Fitting a nanobody to the helices of an acyl carrier protein

The site on this acyl carrier protein, from the PVC group of bacteria, mixes greasy side chains with acidic ones. A binder has to cover the former without stripping water from the latter and leaving them unpaired.

Target sequence: MTEEKLESRLKKMVVRRLFMKIDPDSIDAGKSLVDDYGVDSVSLLELVVGLEEEFGIKVEDQEFDVNNFRTIEALAEFVRSKQQPS

Starting nanobody: QVKLQESGGGLVQPGGSLRLSCASSVPISSFLRMGWYRQAPGKQRELVAGIYINDRIRYADSVKGRFTISRDDAKNTVFLQMNSLTTEDTAVYYCNAMDIIGDRLYRYWGQGTQVTVSS

Folding the sequences together gives this model.
């Protein structure tokens, strides 16, 4: 999946799952979901669940670092790393 | 330290009901999220239902309207009421709890309880 298509899909997921009242395209992929968009720890867990459900990936406990889930760019990088076959 | 123990599984006919319980060794208010997952033979574990500490609830589309998740903080227990069961619901059901402490994700799993829907 191309980087732009993946980021767009992630923005839509974030807005949908967190019930945000903004246009997904208005999310700056480099800005902090926590600091700039008010995403809290409950919402971060929902995003972890969302990644597993919608992208068919497994987030191992040792792979989670809040910084990996802080921005759309970081989420996209994490998803790409998990979609490589071993 | 944290222990989750499922109960309430069993054999039931299609259209029947079961109620699963997950007892926690610690206050369930200490987790940001609890939920139920299930795994059928040869398939990946999948989310069934989740309940967050702020009482927000999510269901998998396949169980929406048939299953109800709830929690009782005084009993340190999460429940899954399963109605209108079909053979597609046959699986081992796992209780799950999640928290974020510092920058780290913590997940805890029960041992699972078998649910078999068969005529």
């Amino acid at each position: 999946m191309t980087e732009e298509k993946l980021e767009s899909r992630l923005k839509k997921m974030v807005v949908r799952r967190l019930f945000m009242k903004i246009d997904p395209d208005s999310i700056d992929a480099g800005k902090s979901l926590v600091d700039d968009y008010g995403v809290d720890s409950v919402s971060l867990l929902e995003l972890v669940v969302g990644l597993e459900e919608e992208f068919g990936i497994k987030v191992e406990d040792q792979e989670f670092d809040v910084n990996n889930f802080r921005t759309i760019e970081a989420l996209a990088e994490f998803v790409r790393s998990k979609q490589q076959p071993s | 330290q944290v222990k989750l123990q499922e109960s309430g599984g069993g054999l039931v006919q299609p259209g029947g009901s079961l109620r699963l319980s997950c007892a926690s060794s610690v206050p369930i208010s200490s987790f940001l999220r609890m939920g139920w997952y299930r795994q059928a033979p040869g398939k990946q574990r999948e989310l069934v239902a989740g309940i967050y500490i702020n009482d927000r609830i999510r269901y998998a589309d396949s169980v929406k309207g048939r299953f109800t998740i709830s929690r009782d903080d005084a009993k340190n227990t999460v429940f899954l009421q399963m109605n209108s069961l079909t053979t597609e619901d046959t699986a081992v059901y796992y209780c799950n709890a999640m928290d974020i402490i510092g920058d780290r994700l913590y997940r805890y799993w029960g041992q699972g309880t078998q649910v078999t829907v068969s005529s």

All structures and outcomes here are computational predictions, not laboratory measurements. Residues are numbered sequentially along each chain, rather than by an antibody scheme.

At the start, all three of the nanobody's binding loops (CDRs) touch target Leu45, while its arginines pair with target Glu46, Glu52 and Asp61. Each step alters the current lead, meaning the best design so far, and is compared with it.

What does R107N do in CDR3?

Result: The design ranks far lower. Binder Arg107 forms salt bridges with target Glu52 and Asp61 and a hydrogen bond to the backbone of target Val59. Short, neutral asparagine probably cannot replace these links, and the variant has no reliable modelled placement.

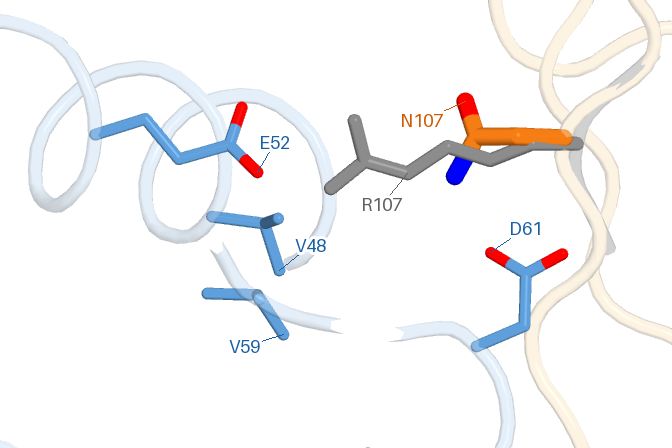
R107N is overlaid on the earlier pose, with the old side chain gray, the new one orange, and target Glu52, Val59 and Asp61 blue. These views use one predicted model apiece and draw its polar contacts as dashes; some don't hold up in repeat predictions, and the text doesn't count them.

How does Y52K fare in CDR2?

Result: The modelled interface deteriorates sharply. Binder Tyr52 lies against target Val42, Leu45 and Glu46 and hydrogen bonds to that glutamate. Lysine offers a complementary charge but no broad ring, which may be why no convincing complex emerges.

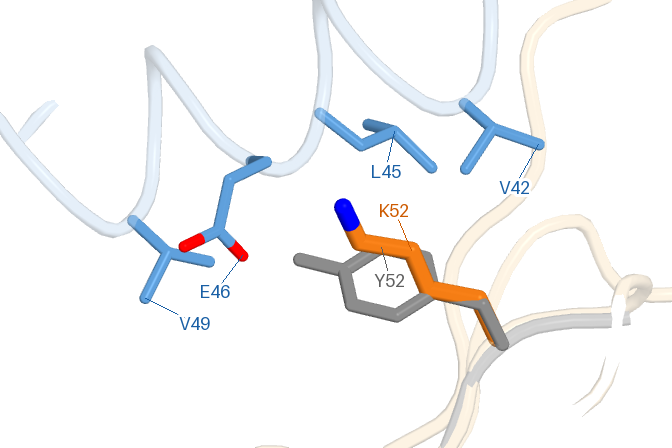
Y52K is overlaid on the earlier pose beside target Val42, Leu45 and Glu46.

What happens when CDR3 takes I100Y and L105F together?

Result: The modelled interface improves, and this becomes the current lead. Where binder Leu105 touches only target Phe64, Phe105 also reaches Leu44, Leu45, Val48 and Val66, and its backbone hydrogen bonds to that of Phe64. Binder Tyr100 keeps isoleucine's contact with target Val66 but trades Leu44 and Leu45 for Ser41. The phenyl ring plausibly fills the hydrophobic patch better, though this step cannot separate the two changes.

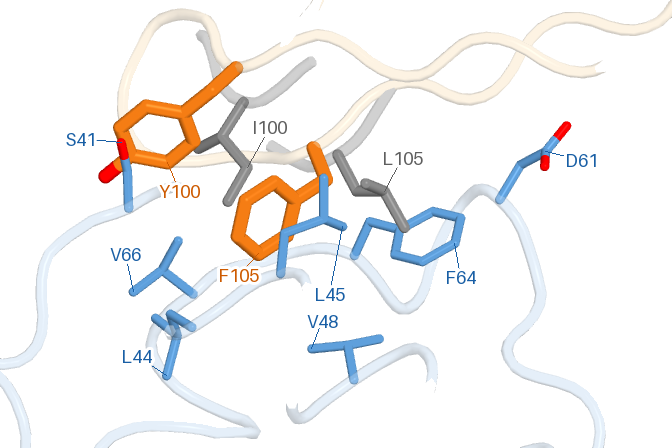
I100Y and L105F are shown with target Ser41, Leu44, Leu45, Phe64 and Val66.

What if F105L restores the leucine while Tyr100 stays?

Result: This is expected to be a much weaker binder. Leucine loses target Leu44 and Val66 and the backbone bond to Phe64, and the nanobody shifts. Tyr100 alone therefore does not deliver the previous gain, which appears to need Phe105.

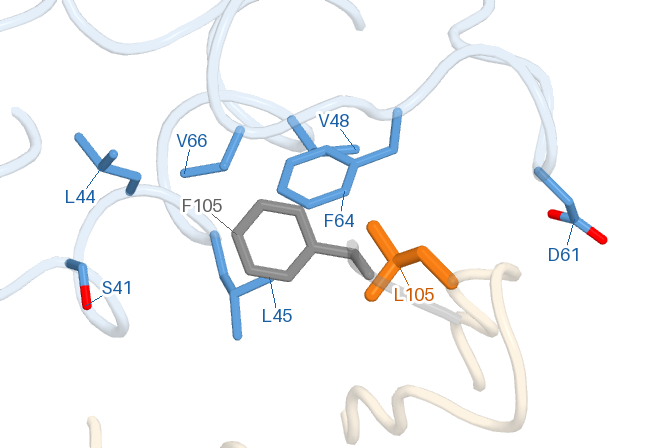
F105L is shown with target Leu44, Leu45, Phe64 and Val66.

How do R33V in CDR1 and R56N in CDR2 work as a pair?

Result: The pair ranks far lower. In the lead, binder Arg33 rests on target Leu45 and Val49, while binder Arg56 touches target Phe19 and pairs with Glu46. Both replacements shorten the side chain and remove a positive charge, but the variant's placement is uncertain and neither can be singled out.

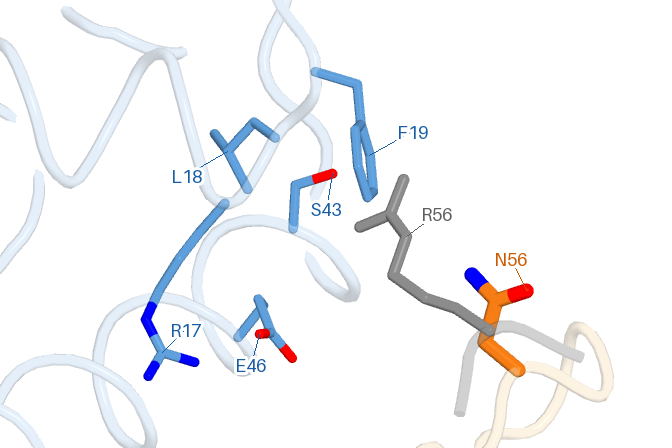
R56N is shown near target Phe19 and Glu46.

What about L32F in CDR1 with R58H in CDR2?

Result: The modelled interface deteriorates greatly. Binder Leu32 sits against target Ser41, Val42 and Leu45, and binder Arg58 forms a salt bridge with target Glu53 in this lead. Extra bulk at 32 or lost charge at 58 could be responsible, but there is no dependable structure to consult.

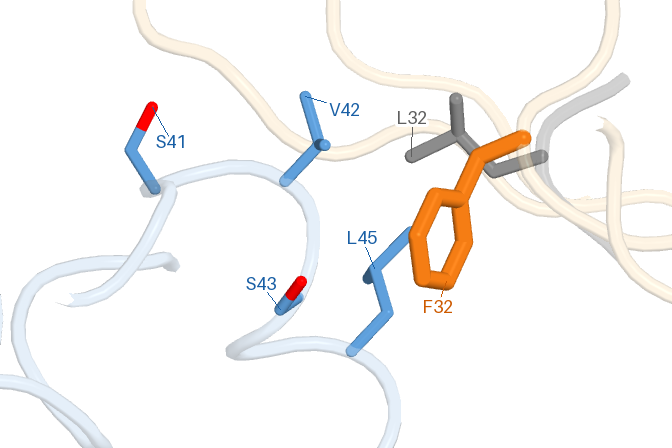
L32F is shown beside target Ser41, Val42 and Leu45.

What does R56L do in CDR2?

Result: The design ranks higher and becomes the current lead, carrying R56L, I100Y and L105F. Binder Leu56 gives up arginine's salt bridge to target Glu46 and only grazes Phe19, so its contacts do not explain the gain. One possibility is that removing an arginine eases charge crowding near binder Arg58, which pairs with target Glu46 in the new lead.

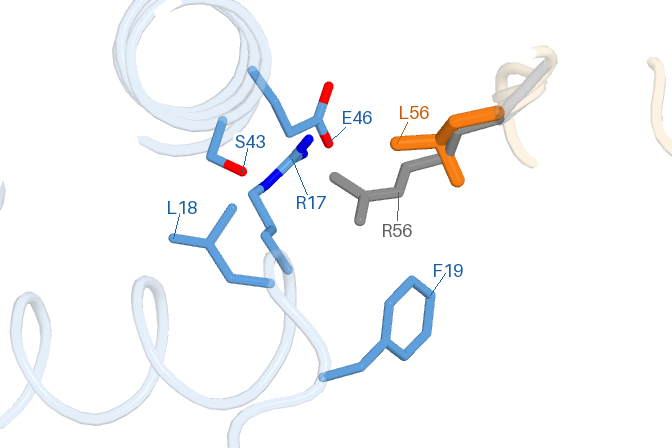
R56L is shown near target Arg17, Phe19 and Glu46.

How does L32F behave by itself?

Result: It is expected to hurt badly. Binder Leu32 now contacts target Ser41 and Leu45, and with phenylalanine there the nanobody cannot be placed with confidence. The ring may be too bulky for this spot against the helix.

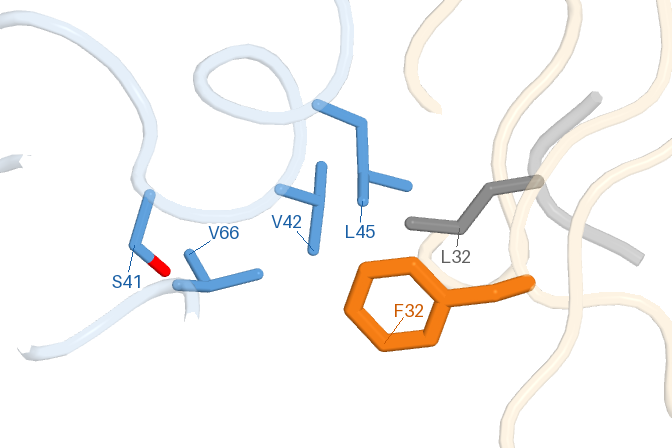
L32F is shown with target Ser41, Leu45 and Val66.

What comes of combining L32N with R58Y?

Result: This variant ranks far below the lead. Asparagine puts a polar amide where binder Leu32 meets target Leu45, and tyrosine cannot reproduce binder Arg58's salt bridge to target Glu46. Either could matter, and the prediction settles on no trustworthy arrangement.

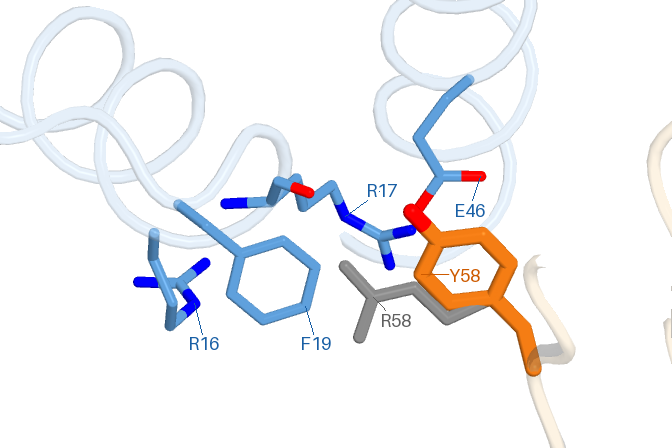
R58Y is overlaid on the earlier pose near target Arg17, Phe19 and Glu46.

What happens when Y52F removes a hydroxyl from CDR2?

Result: The modelled interface deteriorates steeply. Binder Phe52 still lies against target Val42, Leu45 and Glu46, but the hydrogen bond to Glu46 is gone. This suggests that the hydroxyl matters, probably because covering a carboxylate is costly unless it gains a polar partner.

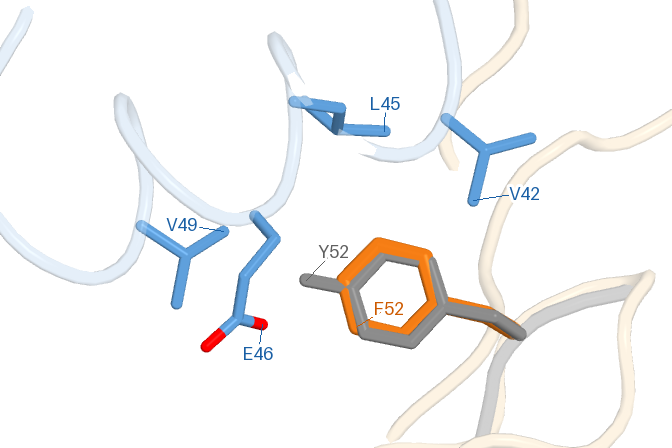
Y52F is shown against target Val42, Leu45 and Glu46.

How do R58H and F105L fare together?

Result: They are expected to make a much weaker binder. Binder His58 touches target Arg17 and Glu46 but lacks arginine's salt bridge. Binder Leu105 loses target Leu44, Leu45 and Val66, and its backbone bond moves from Phe64 to Asp61 as the nanobody repositions. Since F105L alone is costly in the previous lead, histidine's share is unclear.

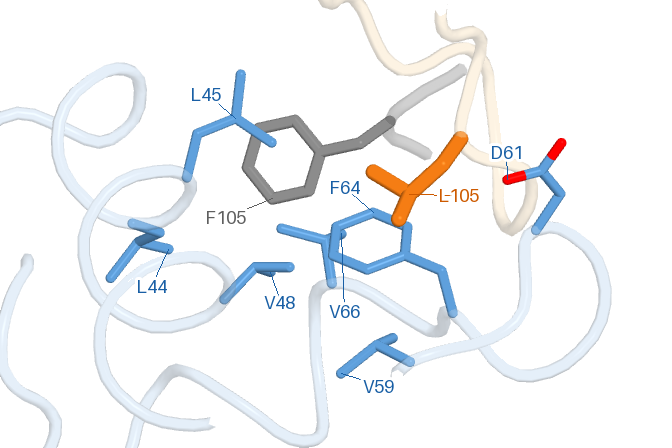
F105L is shown with target Leu45, Asp61, Phe64 and Val66.

What does Y52R bring to CDR2?

Result: The design ranks much lower. Arginine could in principle pair with target Glu46, tyrosine's hydrogen bond partner, yet no well-defined complex is predicted. As with lysine, charge seems a poor substitute for a ring lying over target Val42 and Leu45.

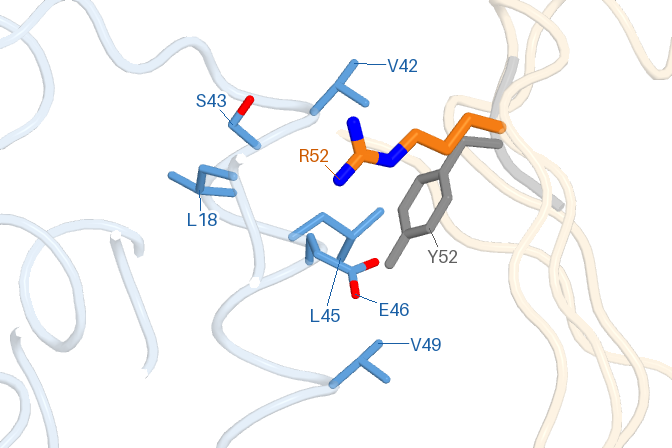
Y52R is shown among target Val42, Leu45 and Glu46.

What is the effect of R58Q alone?

Result: The modelled interface deteriorates, though less severely than in the earlier losses. Binder Arg58 pairs with target Glu46 while sitting near the like charge of target Arg17. Glutamine only brushes those two and Val49, so the salt bridge appears to be worth more than the repulsion costs.

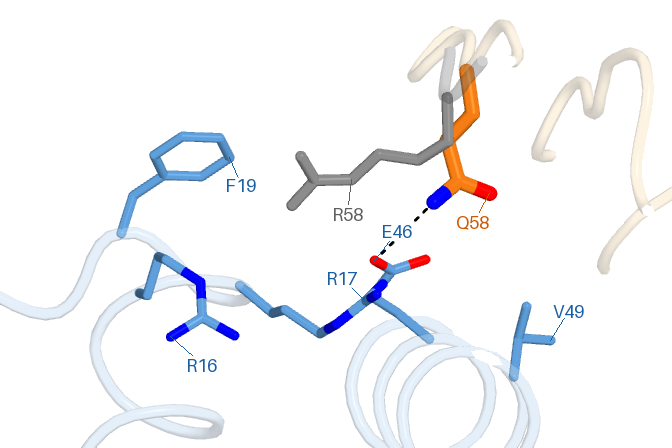
R58Q is shown near target Arg17, Glu46 and Val49.

What if Y52F and F105L are combined?

Result: The combination is expected to hurt greatly. It removes both the hydroxyl that bonds to target Glu46 and the ring that spans target Leu44, Leu45, Phe64 and Val66. No reliable binding geometry emerges, in keeping with each change's separate showing.

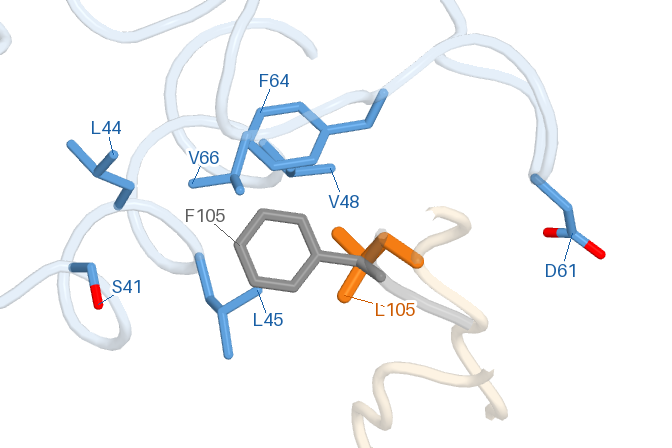
F105L is shown beside target Leu44, Leu45, Phe64 and Val66.

How does the design respond to Y52D?

Result: It ranks far lower. Aspartate lacks the ring that covers target Val42 and Leu45, and would bring a negative charge close to target Glu46. Repulsion and lost packing are both plausible, although the modelled complex is too uncertain to show either.

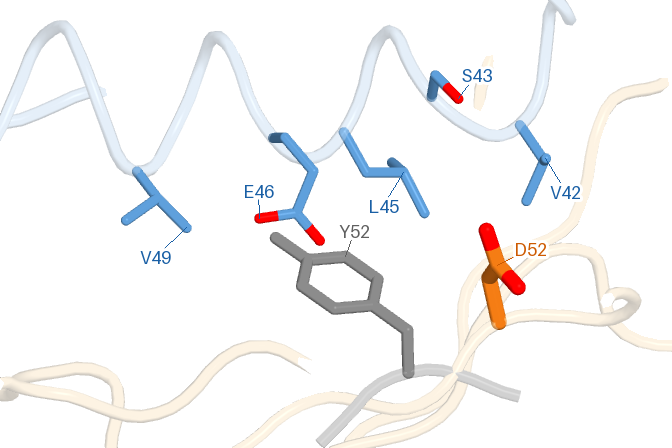
Y52D is shown with target Val42, Leu45 and Glu46.

What does Y52L do at the same position?

Result: A much weaker binder is expected. Leucine keeps the contact with target Val42 but loses Leu45 and Glu46, including the hydrogen bond. Hydrophobic character alone apparently falls short here.

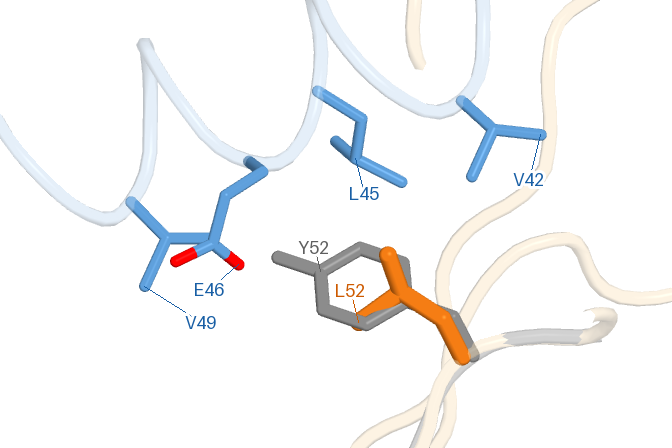
Y52L is shown beside target Val42, Leu45 and Glu46.

How does F105L alone fare with Leu56 in place?

Result: The modelled interface deteriorates markedly. Binder Leu105 touches target Val48 and Phe64 but loses Leu44, Leu45, Val66 and the backbone bond. The nanobody shifts, and its Leu32, Arg33 and Met98 lose contacts too. New hydrogen bonds elsewhere do not compensate, suggesting that Phe105 helps seat the whole binder.

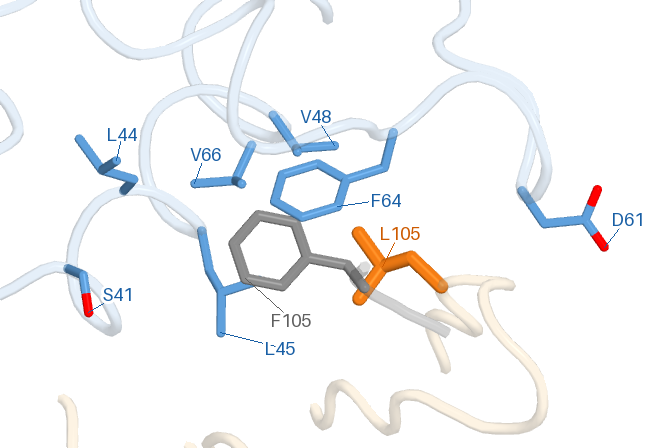
F105L is shown among target Leu44, Leu45, Val48, Phe64 and Val66.

The best design overall carries R56L, I100Y and L105F. It ranks far above the start, and its interface is predicted with confidence.

Final nanobody: QVKLQESGGGLVQPGGSLRLSCASSVPISSFLRMGWYRQAPGKQRELVAGIYINDLIRYADSVKGRFTISRDDAKNTVFLQMNSLTTEDTAVYYCNAMDYIGDRFYRYWGQGTQVTVSS

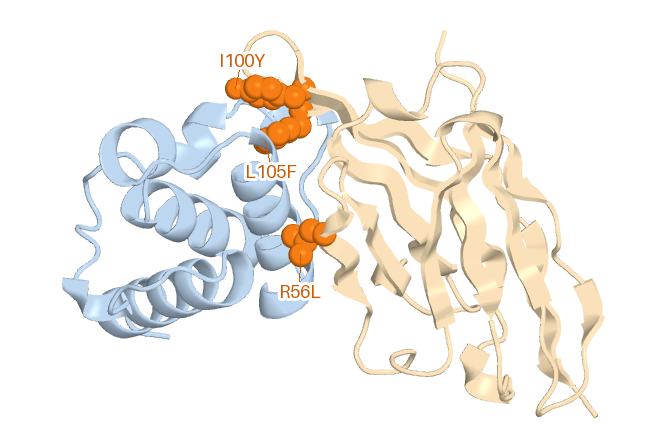
The final complex shows the target in pale blue and the binder in pale orange, with the R56L, I100Y and L105F side chains as orange spheres.

So what does this target want? The predictions favor two aromatic anchors on the binder. Phe105 covers target Leu44, Leu45, Phe64 and Val66, alongside backbone hydrogen bonds from CDR3 to target Phe64 and Val66. Tyr52 lays its ring over target Val42 and Leu45 and offers its hydroxyl to Glu46, a combination that none of the tested replacements matches.

Around these anchors, the predictions favor binder arginines at 58 and 107, which reach target Glu46 and Glu52, and a modest hydrophobe such as leucine at 32. Not every salt bridge earns its place, since leucine outranks arginine at binder position 56. Binder Arg33 and Tyr100 belong to the final interface, but their individual value is unresolved. The changes to avoid are shrinking Phe105 to leucine, taking the ring or hydroxyl from Tyr52, enlarging Leu32 to phenylalanine, and swapping Arg58 or Arg107 for a neutral amide.